# Changing a nanobody against molybdopterin synthase sulfur carrier subunit

The target was the molybdopterin synthase sulfur carrier subunit from Gammaproteobacteria.

Target sequence: MRKRAGKAETGVHKDNSITILFFAKLRDELGVAEYQMAVDDELQSISDVKERLVSQGVQWQNSLADSGVMCAVNQEMVADDAKVKSGDEVAFFPPVTGG

Starting nanobody, numbered sequentially rather than by an antibody scheme: QVQLVESGGGSVQAGGSLRLSCAASGNIPDNYVGGWFRQAPGKEREGVAALITEYGITYYADSVKGRFTVSLDNAKNTVYLQMNSLKPEDTALYYCAAAFRWDYETLLSAEFVDYWGQGTQVTVSA

Modelled complex:
């Protein structure tokens, strides 16, 4: 009755996604600290991630369009052309301008 | 004022490891960049590693990626640089640095450092 099928199982993998974290004023402005995004053939880089987030509406566009917004993958800072893959943790955060 | 005190420098053979420490004291803001620079004889001071302390986000020079790891002990206000697989070209005076204003382009820029340590010598013999 119950069937155990190793890696050939046809079930959907929830690990086919990335986790996106928002820090500081970005978290406050968006009202979201964590966001899950499904990975597909068109999601290759941080630029693609930003494009999808921004497409959700003006609130996202306003918060993420600031040229000073920085990003990291798995706690290492990267440029917008950095690759992303399923299971990655992506963070967006603002600079500290001092004073 | 902020004071930075390095320790952990020394001599090792190629392939060896060292761990540098940078203890920070004084009026330290909650979010800053703690980092490491180095200067070999006859060369310009170059950024090695940086850590944005509030977020735990790191950045490394290409020459040390995969070999060096920067980390923070919040309880001690101490930034570490774990240096593995050391090479003779890593020989340099290593400086701890703190920057209180930062963006994408300034994380490894000596020009934007607010406080420097005195430096600790690392010598890697062939």
């Amino acid at each position: 009755m119950r069937k155990r099928a190793g890696k050939a199982e046809t079930g959907v993998h929830k690990d086919n996604s990335i986790t996106i974290l928002f820090f500081a004023k970005l978290r406050d402005e968006l009202g979201v600290a964590e966001y899950q995004m499904a990975v597909d053939d068109e999601l290759q880089s941080i630029s693609d991630v930003k494009e999808r987030l921004v497409s959700q509406g003006v609130q996202w566009q306003n918060s993420l369009a600031d040229s000073g917004v920085m990003c990291a993958v798995n706690q290492e800072m990267v440029a917008d052309d950095a690759k992303v893959k399923s299971g990655d943790e992506v963070a967006f955060f603002p600079p500290v301008t001092g004073g | 004022q902020v004071q930075l005190v390095e320790s952990g420098g020394g001599s090792v053979q190629a392939g060896g490891s060292l761990r540098l420490s940078c203890a920070a004291s004084g009026n330290i803001p909650d979010n800053y960049v703690g980092g490491w620079f180095r200067q070999a004889p006859g060369k310009e001071r170059e950024g090695v590693a940086a850590l944005i302390t509030e977020y735990g986000i790191t950045y490394y020079a290409d020459s040390v990626k995969g070999r060096f790891t920067v980390s923070l002990d919040n309880a001690k206000n101490t930034v570490y640089l774990q240096m593995n697989s050391l090479k003779p070209e890593d020989t340099a005076l290593y400086y701890c640095a703190a920057a209180f204003r930062w963006d994408y382009e300034t994380l490894l820029s000596a020009e934007f450092v607010d406080y420097w340590g005195q430096g600790t010598q690392v010598t890697v013999s062939a």

All structures and shifts in binding described here were predicted by computation, and none was measured.

Round 1. T58P/R101E altered two binder loops. In CDR2, T58 formed backbone hydrogen bonds with target Q75 and M77, while in CDR3, R101 lay against target T97 and G98. The predicted effect on binding was a severe impairment, and the starting design remained the incumbent. The variant could not be placed reliably on the target. Proline lacks a backbone NH and may have disrupted the pairing, but this round could not separate the two changes.

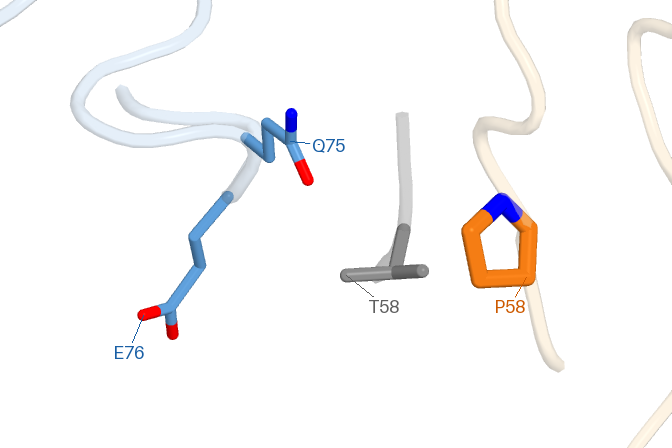
Binder change T58P near target Q75 and E76, with the old side chain in gray, the new one in orange and target residues in blue. These views use one predicted model apiece and draw its polar contacts as dashes; the description keeps to bonds found in a majority of the models.

Round 2. I57H replaced a CDR2 isoleucine nestled among target A72, Q75, M77 and F93. Modeling suggested that the binder lost much of its affinity, so the change was dropped. No dependable bound structure emerged. This patch is largely nonpolar, and burying a polar imidazole ring there probably cost more than it returned.

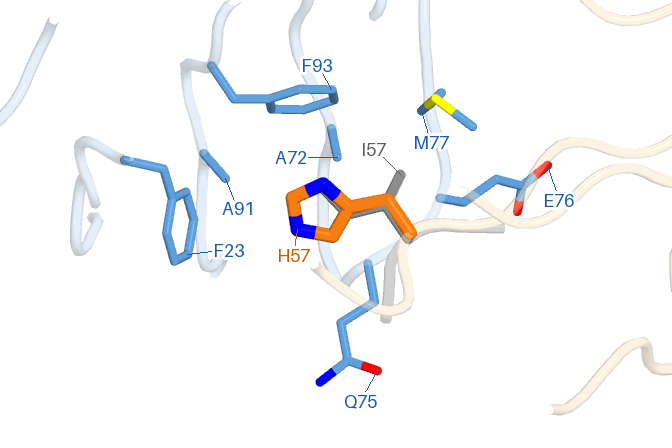
Binder change I57H with target F23, A72, Q75, E76, M77, A91 and F93.

Round 3. R101D reversed the charge of the binder residue resting on target T97 and G98. With this change, binding was expected to stay about the same, and the incumbent stood. The aspartate still touched T97 and hydrogen-bonded to the G98 backbone, while binder I57 picked up target F23. A positive charge seemed unnecessary beside this uncharged tail.

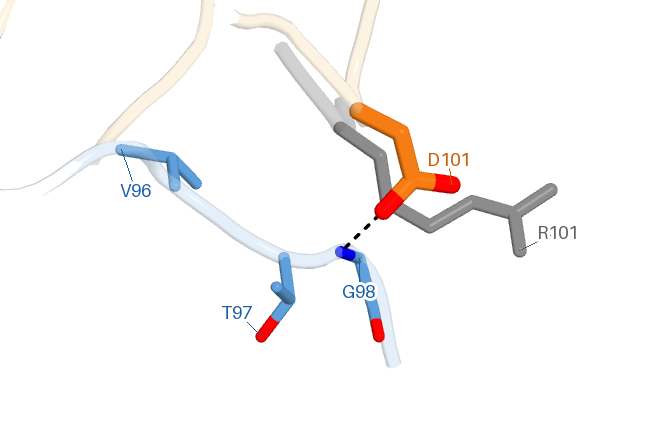
Binder change R101D with target V96, T97 and G98.

Round 4. W102V shrank a CDR3 residue that covered target M70, F93, P95 and V96 and paired with the backbone of V96. The prediction was an improvement in binding, and this design became the incumbent. The valine kept the backbone bond but packed only against V96. Binder V33 and I52 now also met V96, and binder P29 reached target G98. Removing the bulky indole may have let the target's tail settle against all three binder loops.

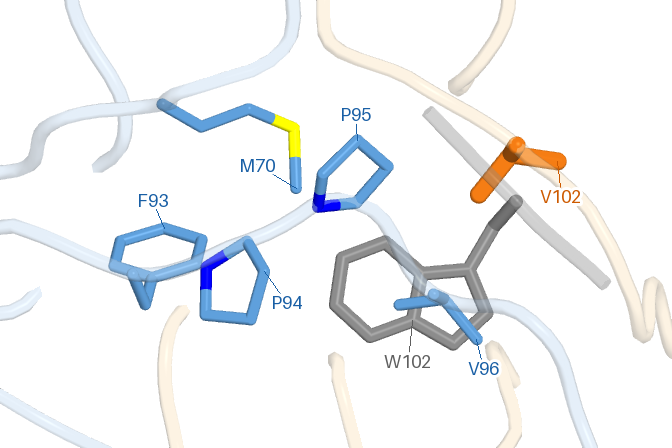
Binder change W102V with target M70, F93, P94, P95 and V96.

Round 5. F100L changed a CDR3 residue whose backbone was hydrogen-bonded to that of target G98. Modeling suggested that the binder retained its affinity, and the change was not adopted. Leucine preserved the bond, although binder P29 lost contact with G98. An interaction made through the main chain plausibly had little need of the aromatic ring.

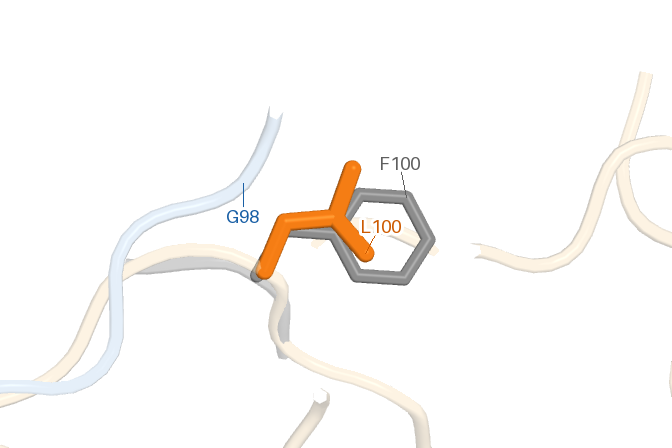
Binder change F100L with target G98.

Round 6. V102F put a ring back where the binder's valine touched and hydrogen-bonded to target V96. Binding was expected to remain much as it was, so valine stayed. Phenylalanine kept those interactions and reached target M70 and F93. Binder R101 gained target G98, and binder Y104 bonded to the backbones of target C71 and V78, but the tail contacts that binder P29, V33 and I52 had gained in round 4 disappeared. The two arrangements looked like an even trade, suggesting room here for a ring smaller than tryptophan's.

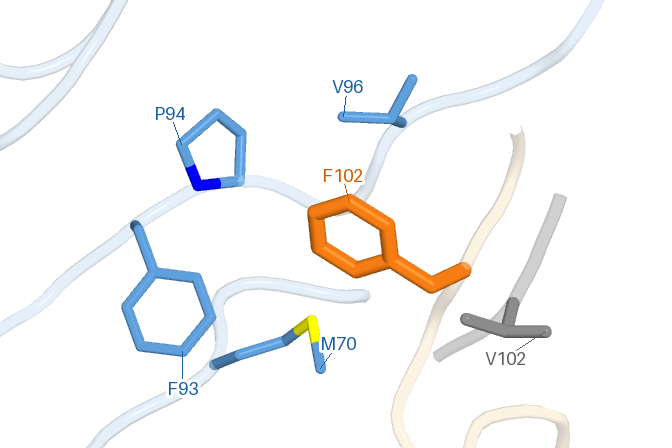
Binder change V102F with target M70, F93, P94 and V96.

Round 7. R101K exchanged one positive side chain for another at a binder position that now only grazed target V96 and T97. The computed result was a probable wash, leaving the incumbent in place. Lysine merely brushed V96. Neither residue appeared engaged enough for the difference to matter.

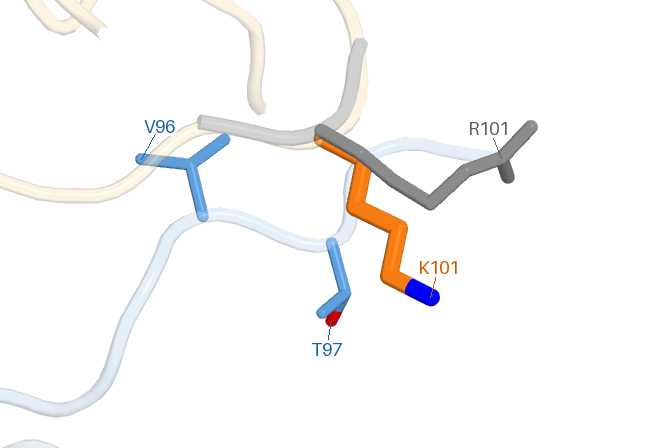
Binder change R101K with target V96 and T97.

Round 8. V33W enlarged a CDR1 residue that sat against target V96. Modeling suggested that the binder lost affinity, and the change was discarded. Despite its size, tryptophan made only glancing contact with V96. The ring probably could not fit where valine had, so its extra hydrophobic surface went unused.

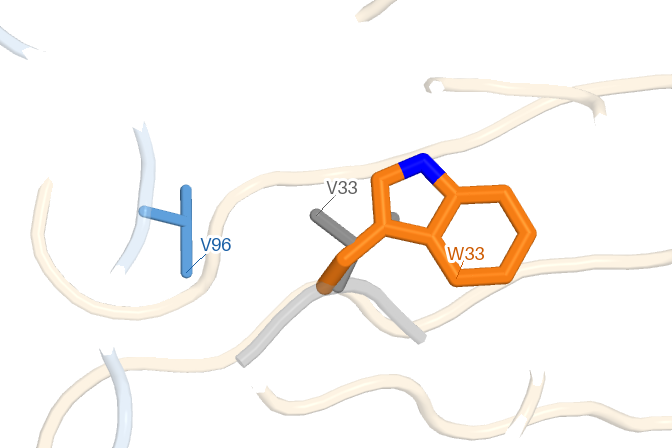
Binder change V33W with target V96.

Round 9. T58P was tried alone, replacing the binder threonine that paired with the backbones of target Q75 and M77 and also bonded through its side chain to the Q75 backbone. Binding was predicted to weaken, and threonine stayed. Proline made none of these bonds and only skimmed target Q75, E76 and M77. Binder I52 gained target M77, while binder I57 lost target F23. The likely cause was that proline offers neither an amide hydrogen nor a hydroxyl to this exposed stretch of backbone.

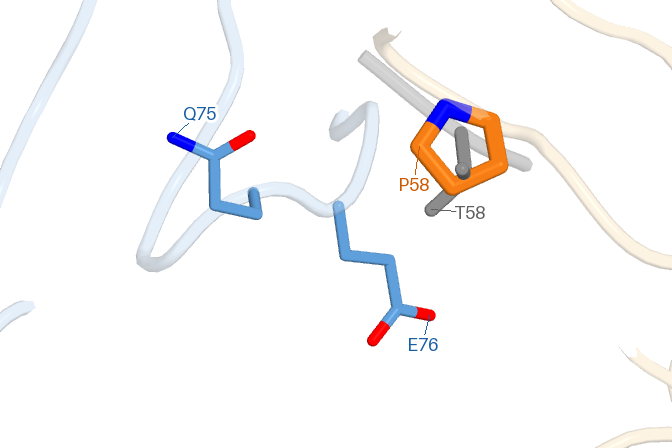
Binder change T58P with target Q75 and E76.

Round 10. V33I added a single carbon to the binder valine touching target V96. The forecast for binding was an impairment, so the incumbent held. Isoleucine had no lasting contact with the target, and binder P29 lost target G98. Binder Y104 traded its packing on target V78 and A79 for hydrogen bonds to the backbones of C71 and V78. Together with V33W, this suggested a tight size limit at position 33.

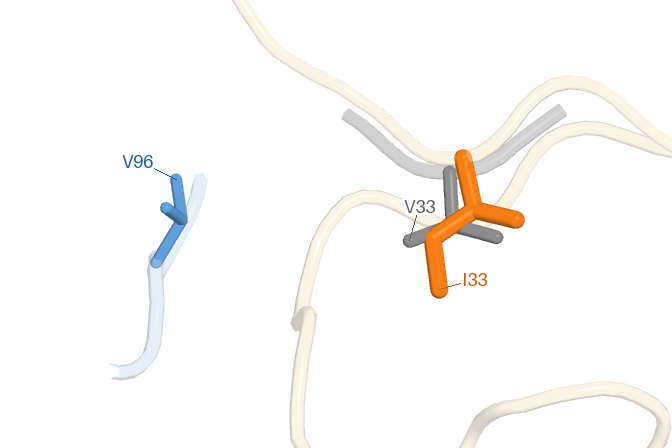
Binder change V33I with target V96.

Round 11. I28L/G56N changed a CDR1 isoleucine with no persistent target contact and a CDR2 glycine that lightly touched target Q75. Modeling suggested that the binder gained affinity, and both changes entered the incumbent. Binder L28 stayed out of the interface, whereas N56 formed a hydrogen bond from its own backbone to Q75. Asparagine may have steadied the loop in a shape suited to that bond, though a contribution from I28L could not be excluded.

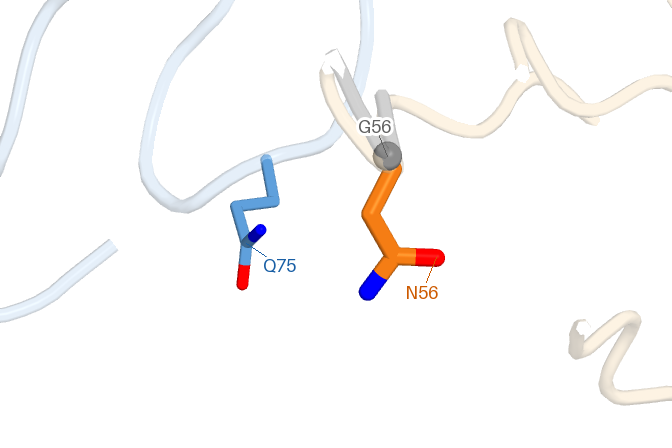
Binder change G56N with target Q75.

Round 12. N56L/I57W replaced the binder asparagine bonded to target Q75 and the isoleucine seated among target A72, Q75, M77 and F93. With both introduced, binding was expected to weaken, and neither was kept. Binder L56 had no stable contact, while W57 added target F23 and A91 but gave up M77. Binder T58 also lost a bond to the Q75 backbone, although binder I52, Y104 and L107 made new interactions with target M77, A79 and M70, respectively. Extra packing apparently failed to repay the disturbed hydrogen bonding, but the responsibility could have lain with either change.

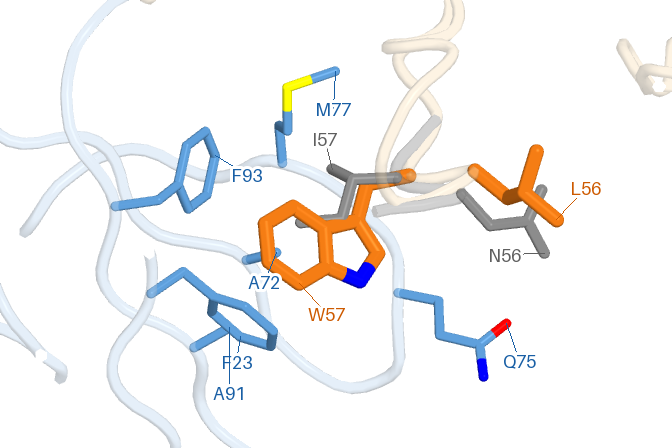
Binder changes N56L/I57W with target F23, A72, Q75, M77, A91 and F93.

Round 13. Y55I/Y104S removed two binder tyrosines. Y55 in CDR2 lay on target F23 and F93, and Y104 in CDR3 spanned target M70, M77, V78 and A79. The prediction was a probable wash, and the incumbent kept both tyrosines. Isoleucine still met both phenylalanines, whereas serine retained only M70. Binder Y60 gained target E76, and binder I57 lost target M77. An aliphatic group seemed able to serve at 55, and the broad reach of Y104 may have been dispensable, unless opposing effects cancelled.

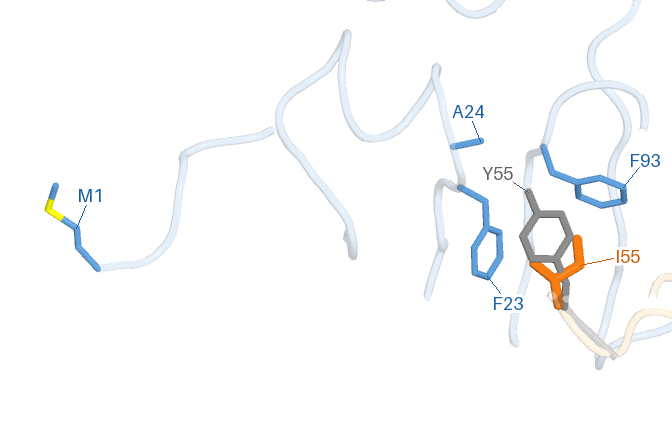
Binder change Y55I with target M1, F23, A24 and F93.

Round 14. T106Y placed a large ring at a CDR3 position that had no sustained contact with the target. Modeling suggested a large loss of affinity, and the change was rejected. Tyrosine did not engage the target either, so the contacts did not explain the result. An altered CDR3 shape was one possibility.

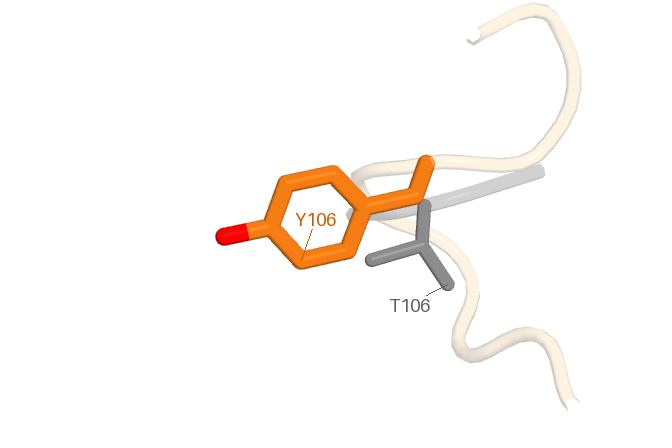
Binder change T106Y, with no target residue near enough to be drawn.

Round 15. I57E introduced a negative charge where the binder's isoleucine met target A72, Q75, M77 and F93. Binding was predicted to weaken sharply, so isoleucine remained. The variant had no trustworthy placement on the target. A carboxylate is costly to strip of water, and nearby target E76 might have added repulsion. As with histidine, polarity seemed poorly suited to this patch.

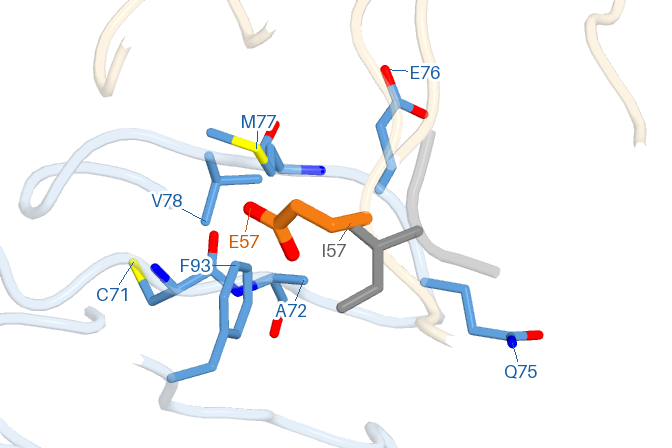
Binder change I57E, overlaid on the earlier design's pose, with target C71, A72, Q75, E76, M77, V78 and F93.

Round 16. Y32F removed the hydroxyl from a CDR1 residue at the fringe of target V96. The computed effect on binding was a probable wash, and the incumbent was unchanged. Phenylalanine touched V96 just as faintly, suggesting that the hydroxyl had contributed little.

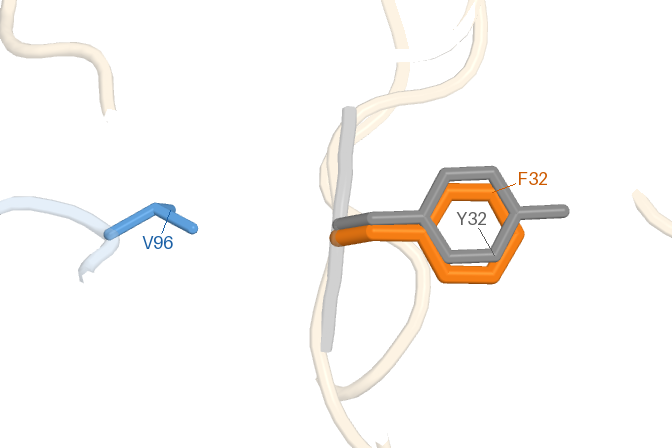
Binder change Y32F with target V96.

Round 17. R101D returned, this time in a binder whose arginine made only marginal contact with target V96 and T97. Modeling suggested that affinity was retained, and arginine stayed. Aspartate again bonded to the backbone of target G98, while binder V102 lost its packing against V96. The gain and loss may have balanced, and charge again seemed unimportant here.

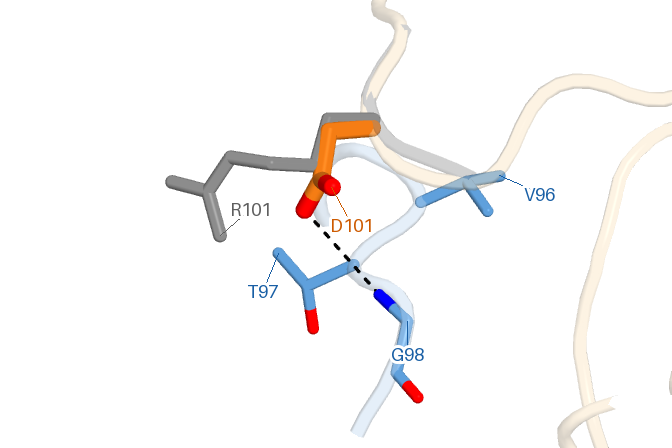
Binder change R101D with target V96, T97 and G98.

Round 18. L107I moved the branch point of a CDR3 side chain that leaned on target M77. With this change, binding was expected to improve, and it joined the incumbent. Isoleucine touched the same methionine, so the contacts offered no explanation. Its shape may have fitted more closely, or branching nearer the backbone may have restrained the loop.

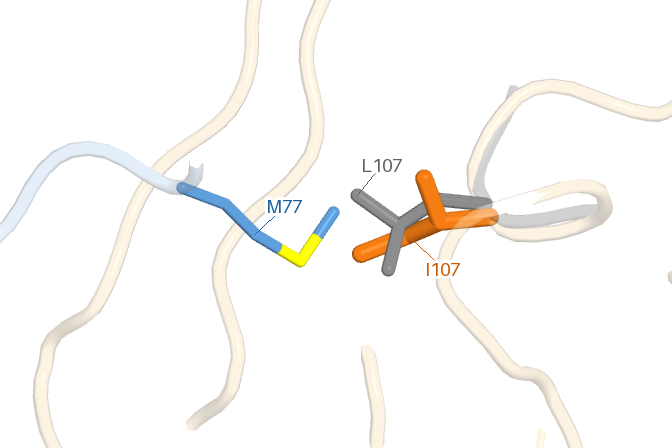
Binder change L107I with target M77.

Round 19. Y55N put a small amide in place of the binder ring lying on target F23 and F93. The prediction was a severe impairment of binding, and tyrosine was kept. No bound arrangement could be assigned with confidence. Since isoleucine had been tolerated here alongside Y104S, the two phenylalanines probably needed a hydrophobic partner, though not necessarily an aromatic one.

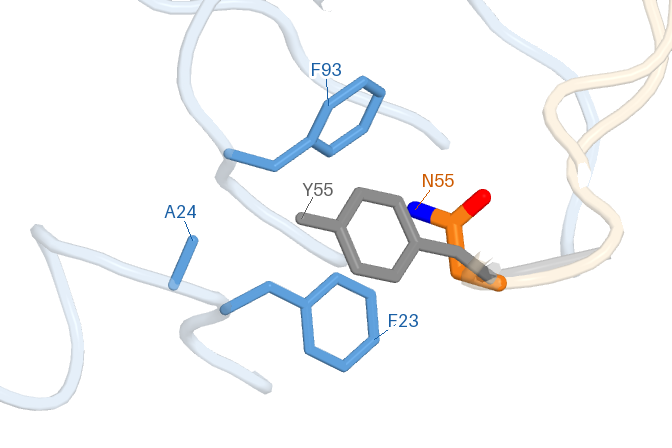
Binder change Y55N, overlaid on the earlier design's pose, with target F23, A24 and F93.

The best design overall was the incumbent from round 18, carrying I28L/G56N/W102V/L107I. It was predicted to bind far better than the starting nanobody, and its interface was modeled with confidence.

Final sequence: QVQLVESGGGSVQAGGSLRLSCAASGNLPDNYVGGWFRQAPGKEREGVAALITEYNITYYADSVKGRFTVSLDNAKNTVYLQMNSLKPEDTALYYCAAAFRVDYETILSAEFVDYWGQGTQVTVSA

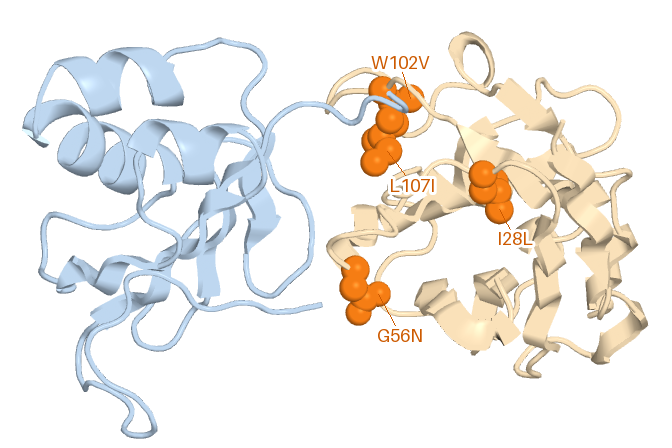
The whole final complex, with the target in pale blue, the binder in pale orange and the side chains that differ from the start as orange spheres.

The predictions favored a binder that covered the target's nonpolar patch around F23, A72, M77 and F93 with hydrophobic side chains. Binder I52, Y55 and I57 did this from CDR2, with Y59, Y104 and I107 also gathered around target M77. Position 55 appeared to need substantial nonpolar surface, position 57 did best with isoleucine, and isoleucine was preferred to leucine at 107. Beside this patch, the favored designs hydrogen-bonded to the target's Q75 to M77 loop through binder T58 and N56, the latter having arrived together with L28.

At the target's tail, the predictions favored backbone pairing from binder positions 100 and 102, with a compact V33 against target V96. Valine or phenylalanine suited position 102, and phenylalanine or leucine suited 100, while 101 accepted either charge. They argued against histidine or glutamate at 57, a small polar residue at 55, proline at 58, side chains larger than valine at 33, tryptophan at 102 and the pair N56L/I57W. They also strongly disfavored tyrosine at 106, even though that position lay outside the modeled contacts.